A helical minibinder against an ArnR1-like winged helix-turn-helix domain

The starting design was a 64-residue minibinder that laid two helices against an ArnR1-like winged helix-turn-helix domain-containing protein from Candidatus Methanodesulfokores washburnensis. All structures and effects on binding were computed by a prediction model, and none was measured.

Target: MPERGGRYLEMLFRVLKIISDNNGKSTLVVLSYIKDYYGDEHICRAILRFFERKGLIKKERDSRKIKIYITDRARWILNNNHNGSDKPVWVRDVLNLTKGLAGAVTFARHKRKIQRKIAKEKPRIMARLLKKKAG

Starting design: MTKLEELESYMEYFDKSVTELYKKVKEGDYEEAENLMFKVGIYKYPIIDLYEEIMNESDDDDDD

Predicted starting complex, target first:
Amino acid sequence: MPERGGRYLEMLFRVLKIISDNNGKSTLVVLSYIKDYYGDEHICRAILRFFERKGLIKKERDSRKIKIYITDRARWILNNNHNGSDKPVWVRDVLNLTKGLAGAVTFARHKRKIQRKIAKEKPRIMARLLKKKAG
Amino acid sequence: MTKLEELESYMEYFDKSVTELYKKVKEGDYEEAENLMFKVGIYKYPIIDLYEEIMNESDDDDDD
């Protein structure tokens, strides 16, 4: 019987390996390999943002493309403790993040504030997006 | 897809996942509830990041 969150740790580790094997490739190339593995672009893009926020990947603009690189922290994780008794604590702690329904309710309130702010600012945001398309 | 459209879709996916999570907990399907907890936990990151990018005019960094 897997540990709580253990299957998600393995899933995240495998995605990180895919990124490492394709180090320096564009976001689109990386997503194509991750989607073949997990089948859902939404979760795959969300995982990439999670990894970036945790310092495991970085994105660098090269002309019109964004390329994805693993960091030294991610390289250490992949080479040293990925299969040992000491699983990466940061991954397990992050996957334990919501602590059930209370965590979901807390973020849902924050998301509603985001929704209200977006609705209030929508004319300015849309004007900026139209200007960027034109110019 | 614009950053705004992308943000709105992630907020929708989050809401659906939370709704289904409540349902699965009530039904006692704790294995599926755990899967939904993972989705809820992961979806919040693009929501936060896209919101910050939109509000801080970081659109120039978006490649897709």

The binder's first helix ran along the target's H42, L101 and the stretch from F107 to L129. Its second helix touched target Y8 and L12, crossed I43, A46, I47 and F50, and presented acidic side chains to R49 and R53. An acidic tail followed. Every swap below names a binder residue and was made on the working design, the best one up to that point.

With M37->A/I42->M, binding to the target was likely to be better. M42 kept the isoleucine's contacts with target I43, A46, I47 and F50 and also reached L97, while the smaller A37 touched target T98 instead of G100. A longer, flexible side chain may have filled this hydrophobic patch more fully, although neither swap was tested alone. This candidate became the working design.

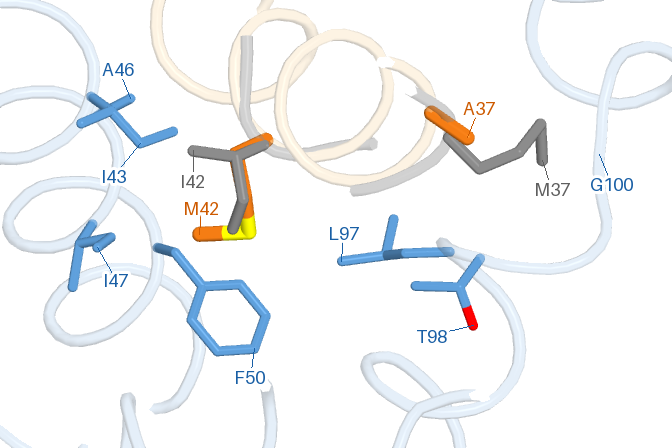
I42->M and M37->A by target I43, A46, I47, F50, L97, T98 and G100, with old side chains gray, new ones orange and target residues blue. Dashes in these pictures mark polar contacts in a single prediction; only those that persist from model to model count as bonds in the text.

For E31->L/L50->V/D63->E, predicted binding went down. Leucine could not keep the salt bridge from binder E31 to target R7, and the binder's Y10 lost its hydrogen bond to the backbone of target H42. V50 still touched target R49, and position 63 had no steady contact either way. The lost charge pair, or valine's poorer fit to a helix, may have been the cost.

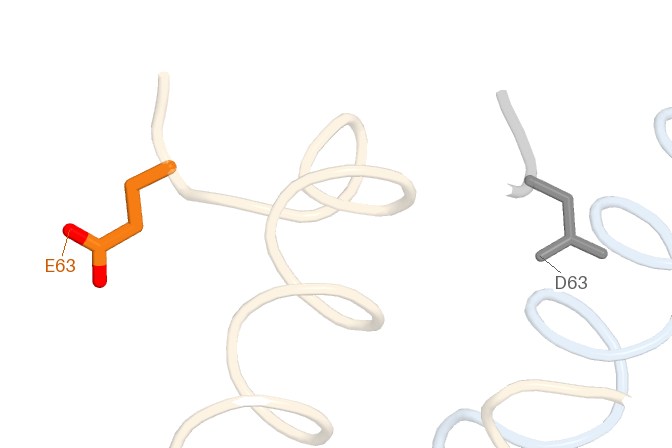
D63->E, with the old binder laid onto the new pose and no target residue near enough to draw.

F38->L/D62->E was expected to weaken the complex. The binder's F38 had lain against target Y8, M11, L12, I43 and L97, whereas leucine reached only Y8. Since position 62 made no steady contact before or after, losing the broad aromatic ring was the likelier cause.

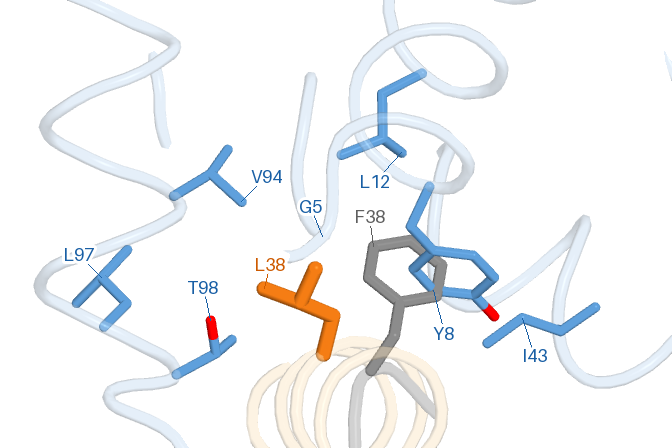
F38->L near target Y8, L12, I43 and L97.

With L7->I/E8->T/L21->V, binding was likely to be far poorer, and the model could not place the binder reliably. Binder L7 and L21 had touched target I118 and L101, and binder E8 had paired with target K122. All three replacements branch at the beta carbon, which may have unsettled the first helix besides disturbing those contacts.

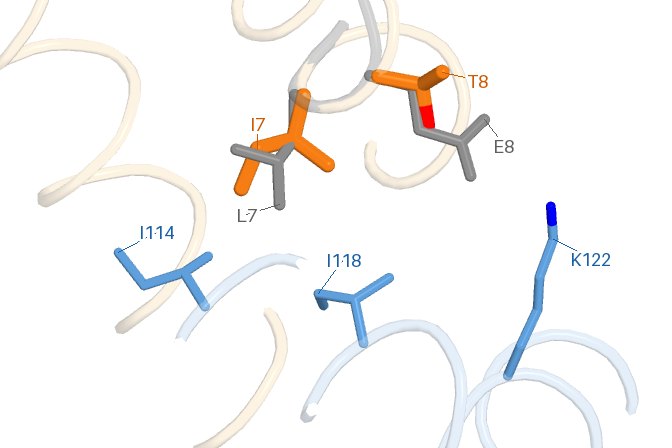
L7->I and E8->T laid onto the earlier pose, by target I114, I118 and K122.

After K44->D/P46->Q, predicted binding stayed about the same. Binder position 44 touched target F107 with either charge. Q46 kept the proline's contacts and added hydrogen bonds to target R49 and the backbone of A46. However, the pose shifted and the binder's Y10 lost its bond to the target H42 backbone, so gains and losses may have cancelled. The swaps were not kept.

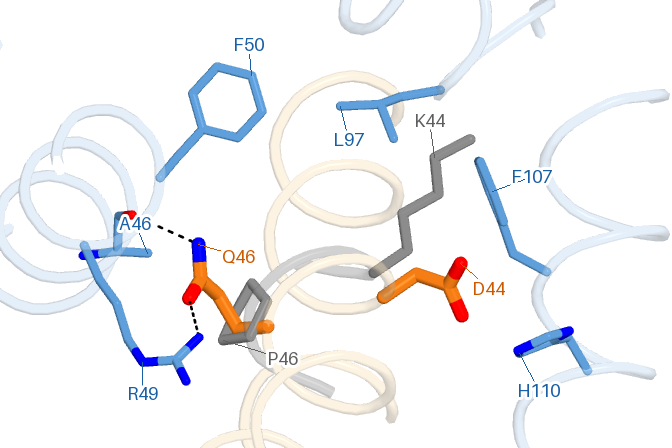
P46->Q and K44->D near target A46, R49, F50 and F107.

Y10->K/F38->E was expected to weaken the complex greatly, and no dependable pose emerged. Binder Y10 had rested on target H42, and F38 had covered the hydrophobic surface around target Y8 and L12. A charged glutamate was probably costly to bury there, though the loss of either ring could have contributed.

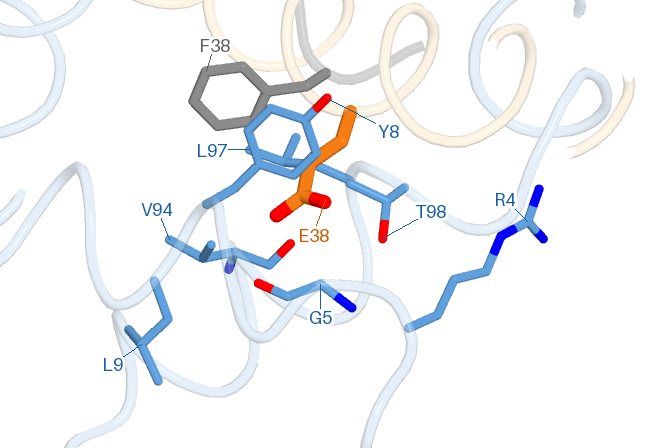
F38->E laid onto the earlier pose, near target Y8, L9, V94 and L97.

With P46->N/I48->N/D61->E, binding was likely to be better. N46 hydrogen-bonded to target R49 and the backbone of A46, N48 still touched target F107, and E61 reached target R128. Removing a proline from mid-helix may have helped, but glutamine had also done so, and formed the same bonds, without a net gain. The difference could have lain in asparagine's shorter reach or in the accompanying swaps. All three were carried forward.

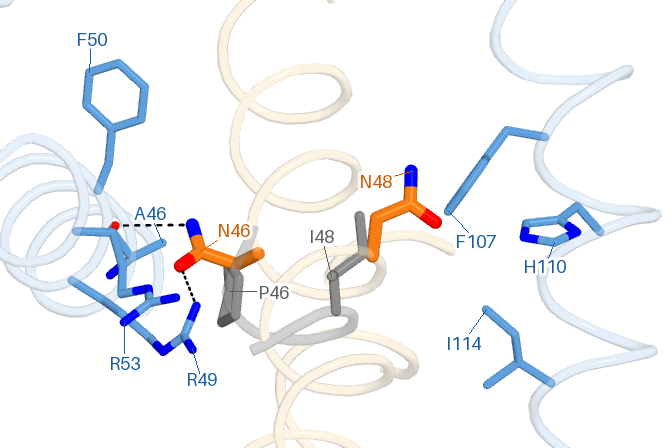
P46->N and I48->N by target A46, R49, R53, F107 and H110.

For N35->Y/S58->L, predicted binding held level. Y35 traded a hydrogen bond to target R7 for contact with target M11. L58 lay against target E121, R124 and I125, replacing a backbone hydrogen bond to R124. Added packing seemed only to offset the lost polar contacts, and the working design stayed unchanged.

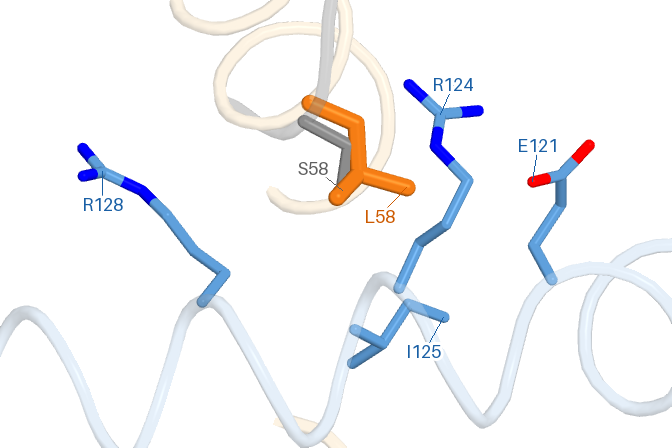
S58->L among target E121, R124, I125 and R128.

E34->D/M42->I/Y45->L was expected to weaken the complex greatly. Isoleucine at 42 gave up target L12, F50 and L97. L45 kept target F50 but lost the tyrosine's contacts with R53 and K54, and D34 paired with target R4 instead of R7. The thinner packing around target F50 was a plausible cause, consistent with the earlier gain when M42 came in.

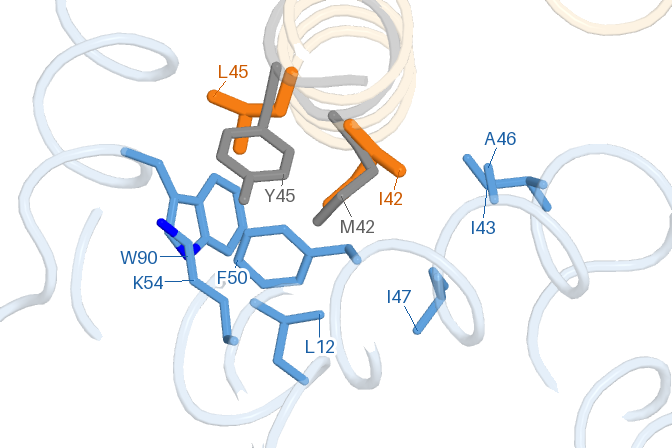
M42->I and Y45->L near target L12, I43, I47, F50 and K54.

With L21->Q/F38->L/Y43->E, binding was likely to be far poorer, and the model settled on no trustworthy arrangement. Binder Y43 had covered target H42, I43 and A46 and hydrogen-bonded to the I43 backbone, while L21 had touched target L101. Polar replacements at both sites, along with the smaller side chain at 38, probably removed too much hydrophobic contact.

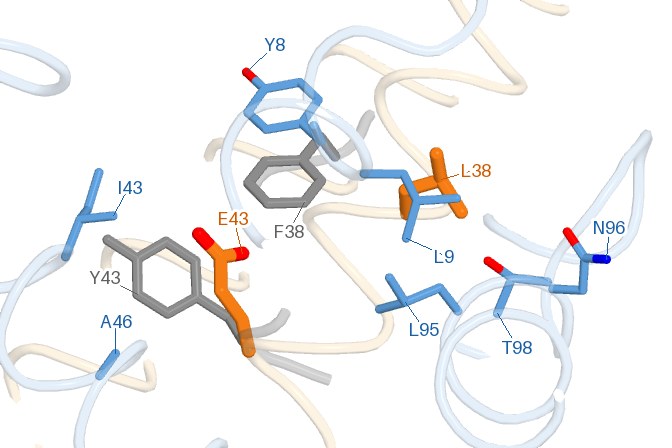
F38->L and Y43->E near target Y8, L9, I43 and A46.

After Y45->E/L50->A, predicted binding fell sharply, again leaving the pose uncertain. Binder Y45 had lain across target F50, R53 and K54, and binder L50 against target R49. Glutamate might seem suited to those basic neighbors, but it could not offer the same broad face to F50. Alanine's short reach may have added to the loss.

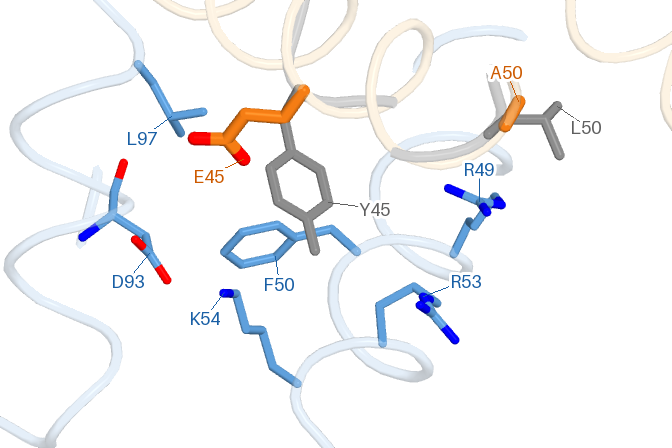
Y45->E and L50->A laid onto the earlier pose, by target R49, F50, R53 and K54.

E8->D/Y13->F/D15->Q was expected to weaken the complex. F13 still touched target H42 but lacked the hydroxyl to hydrogen-bond with it, and neutral Q15 lost the salt bridge to target K111. Position 8 only grazed the target with either side chain. The pose shifted, suggesting that the lost polar contacts had helped hold the first helix in place.

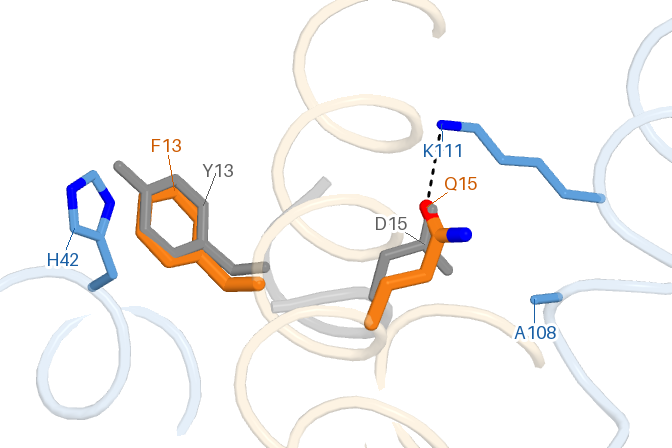
Y13->F and D15->Q near target H42, A108 and K111.

With L21->Y/Y30->K, binding was likely to be better. Y21 touched target L101 as leucine had, and position 30 had no steady target contact in either form. Elsewhere, binder S9 gained a hydrogen bond to target H42 and binder V40 reached L101, while Y22 lost touch with it. These modest rearrangements did not clearly explain the gain. The candidate became the working design.

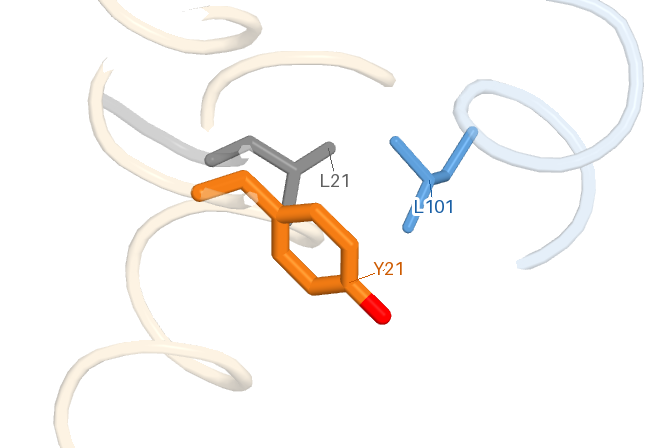
L21->Y beside target L101.

For F14->Y/N35->Y/K44->Q, predicted binding barely moved. Y14 kept the phenylalanine's contacts with target F107 and K111, and Y35 again exchanged target R7 for M11. Q44 stayed on target F107 and added a hydrogen bond to the G100 backbone. These positions appeared to tolerate the swaps, but none was kept.

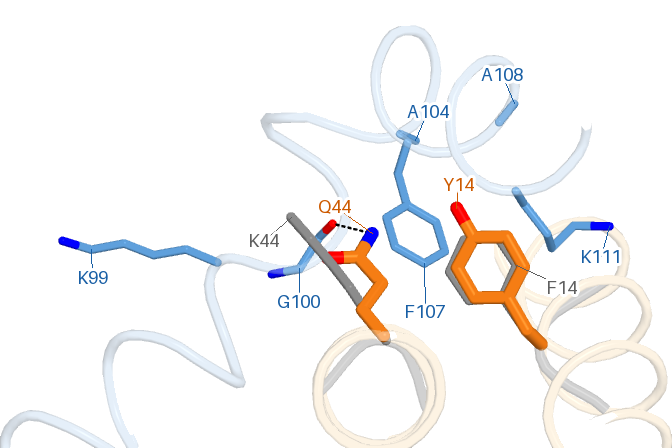
F14->Y and K44->Q near target G100, A104, F107 and K111.

K44->Q/D62->E was expected to leave the complex essentially unchanged. Q44 still touched target F107, and E62 formed a salt bridge with target R124. A charge pair on a presumably mobile, exposed tail may have been worth little, and the working design stayed as it was.

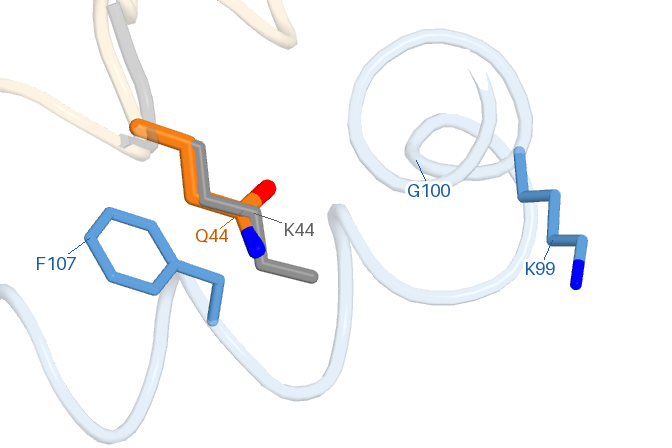
K44->Q by target K99, G100 and F107.

With M42->N/Y43->F, binding was likely to be far poorer. N42 lost target F50 and L97 and placed a polar amide against I43, A46 and I47. F43 kept the tyrosine's packing but lost its hydrogen bond to the target I43 backbone. Either swap could have mattered, though the shorter reach at 42 echoed that of isoleucine.

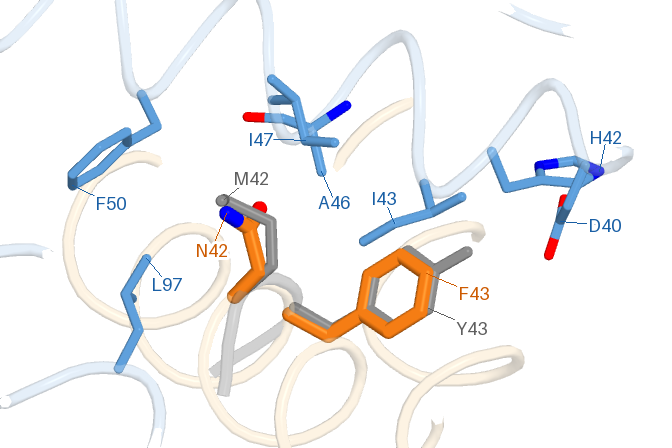
M42->N and Y43->F among target H42, I43, A46, I47, F50 and L97.

The best design overall carried L21->Y/Y30->K/M37->A/I42->M/P46->N/I48->N/D61->E. It was predicted to bind far better than the start, with a confidently modelled interface.

Final design: MTKLEELESYMEYFDKSVTEYYKKVKEGDKEEAENLAFKVGMYKYNINDLYEEIMNESDDEDDD

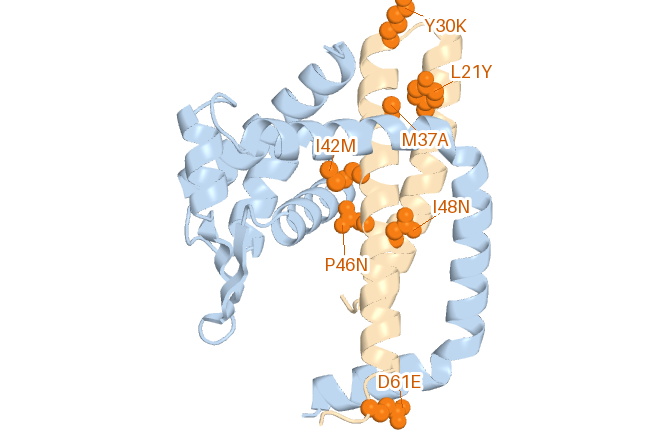
The final complex, with the target pale blue, the binder pale orange and the side chains that differ from the start as orange spheres.

The predictions favored a hydrophobic core on the binder's second helix: a broad aromatic at 38 against target Y8, M11 and L12, a long methionine at 42 reaching target F50 and L97, and tyrosines at 43 and 45 over target I43 and F50. Around it they favored asparagine at 46 by target A46 and R49, tyrosine at 21 on target L101, and, on the first helix, Y13 bonding to target H42 and D15 pairing with target K111. Because the swaps came in groups, these individual roles remained inferences. Binder positions 35 and 44 appeared tolerant, and the tail offered no clear gain of its own. The predictions argued against shrinking the core side chains, replacing them with polar or charged ones, or introducing several beta-branched residues into the first helix.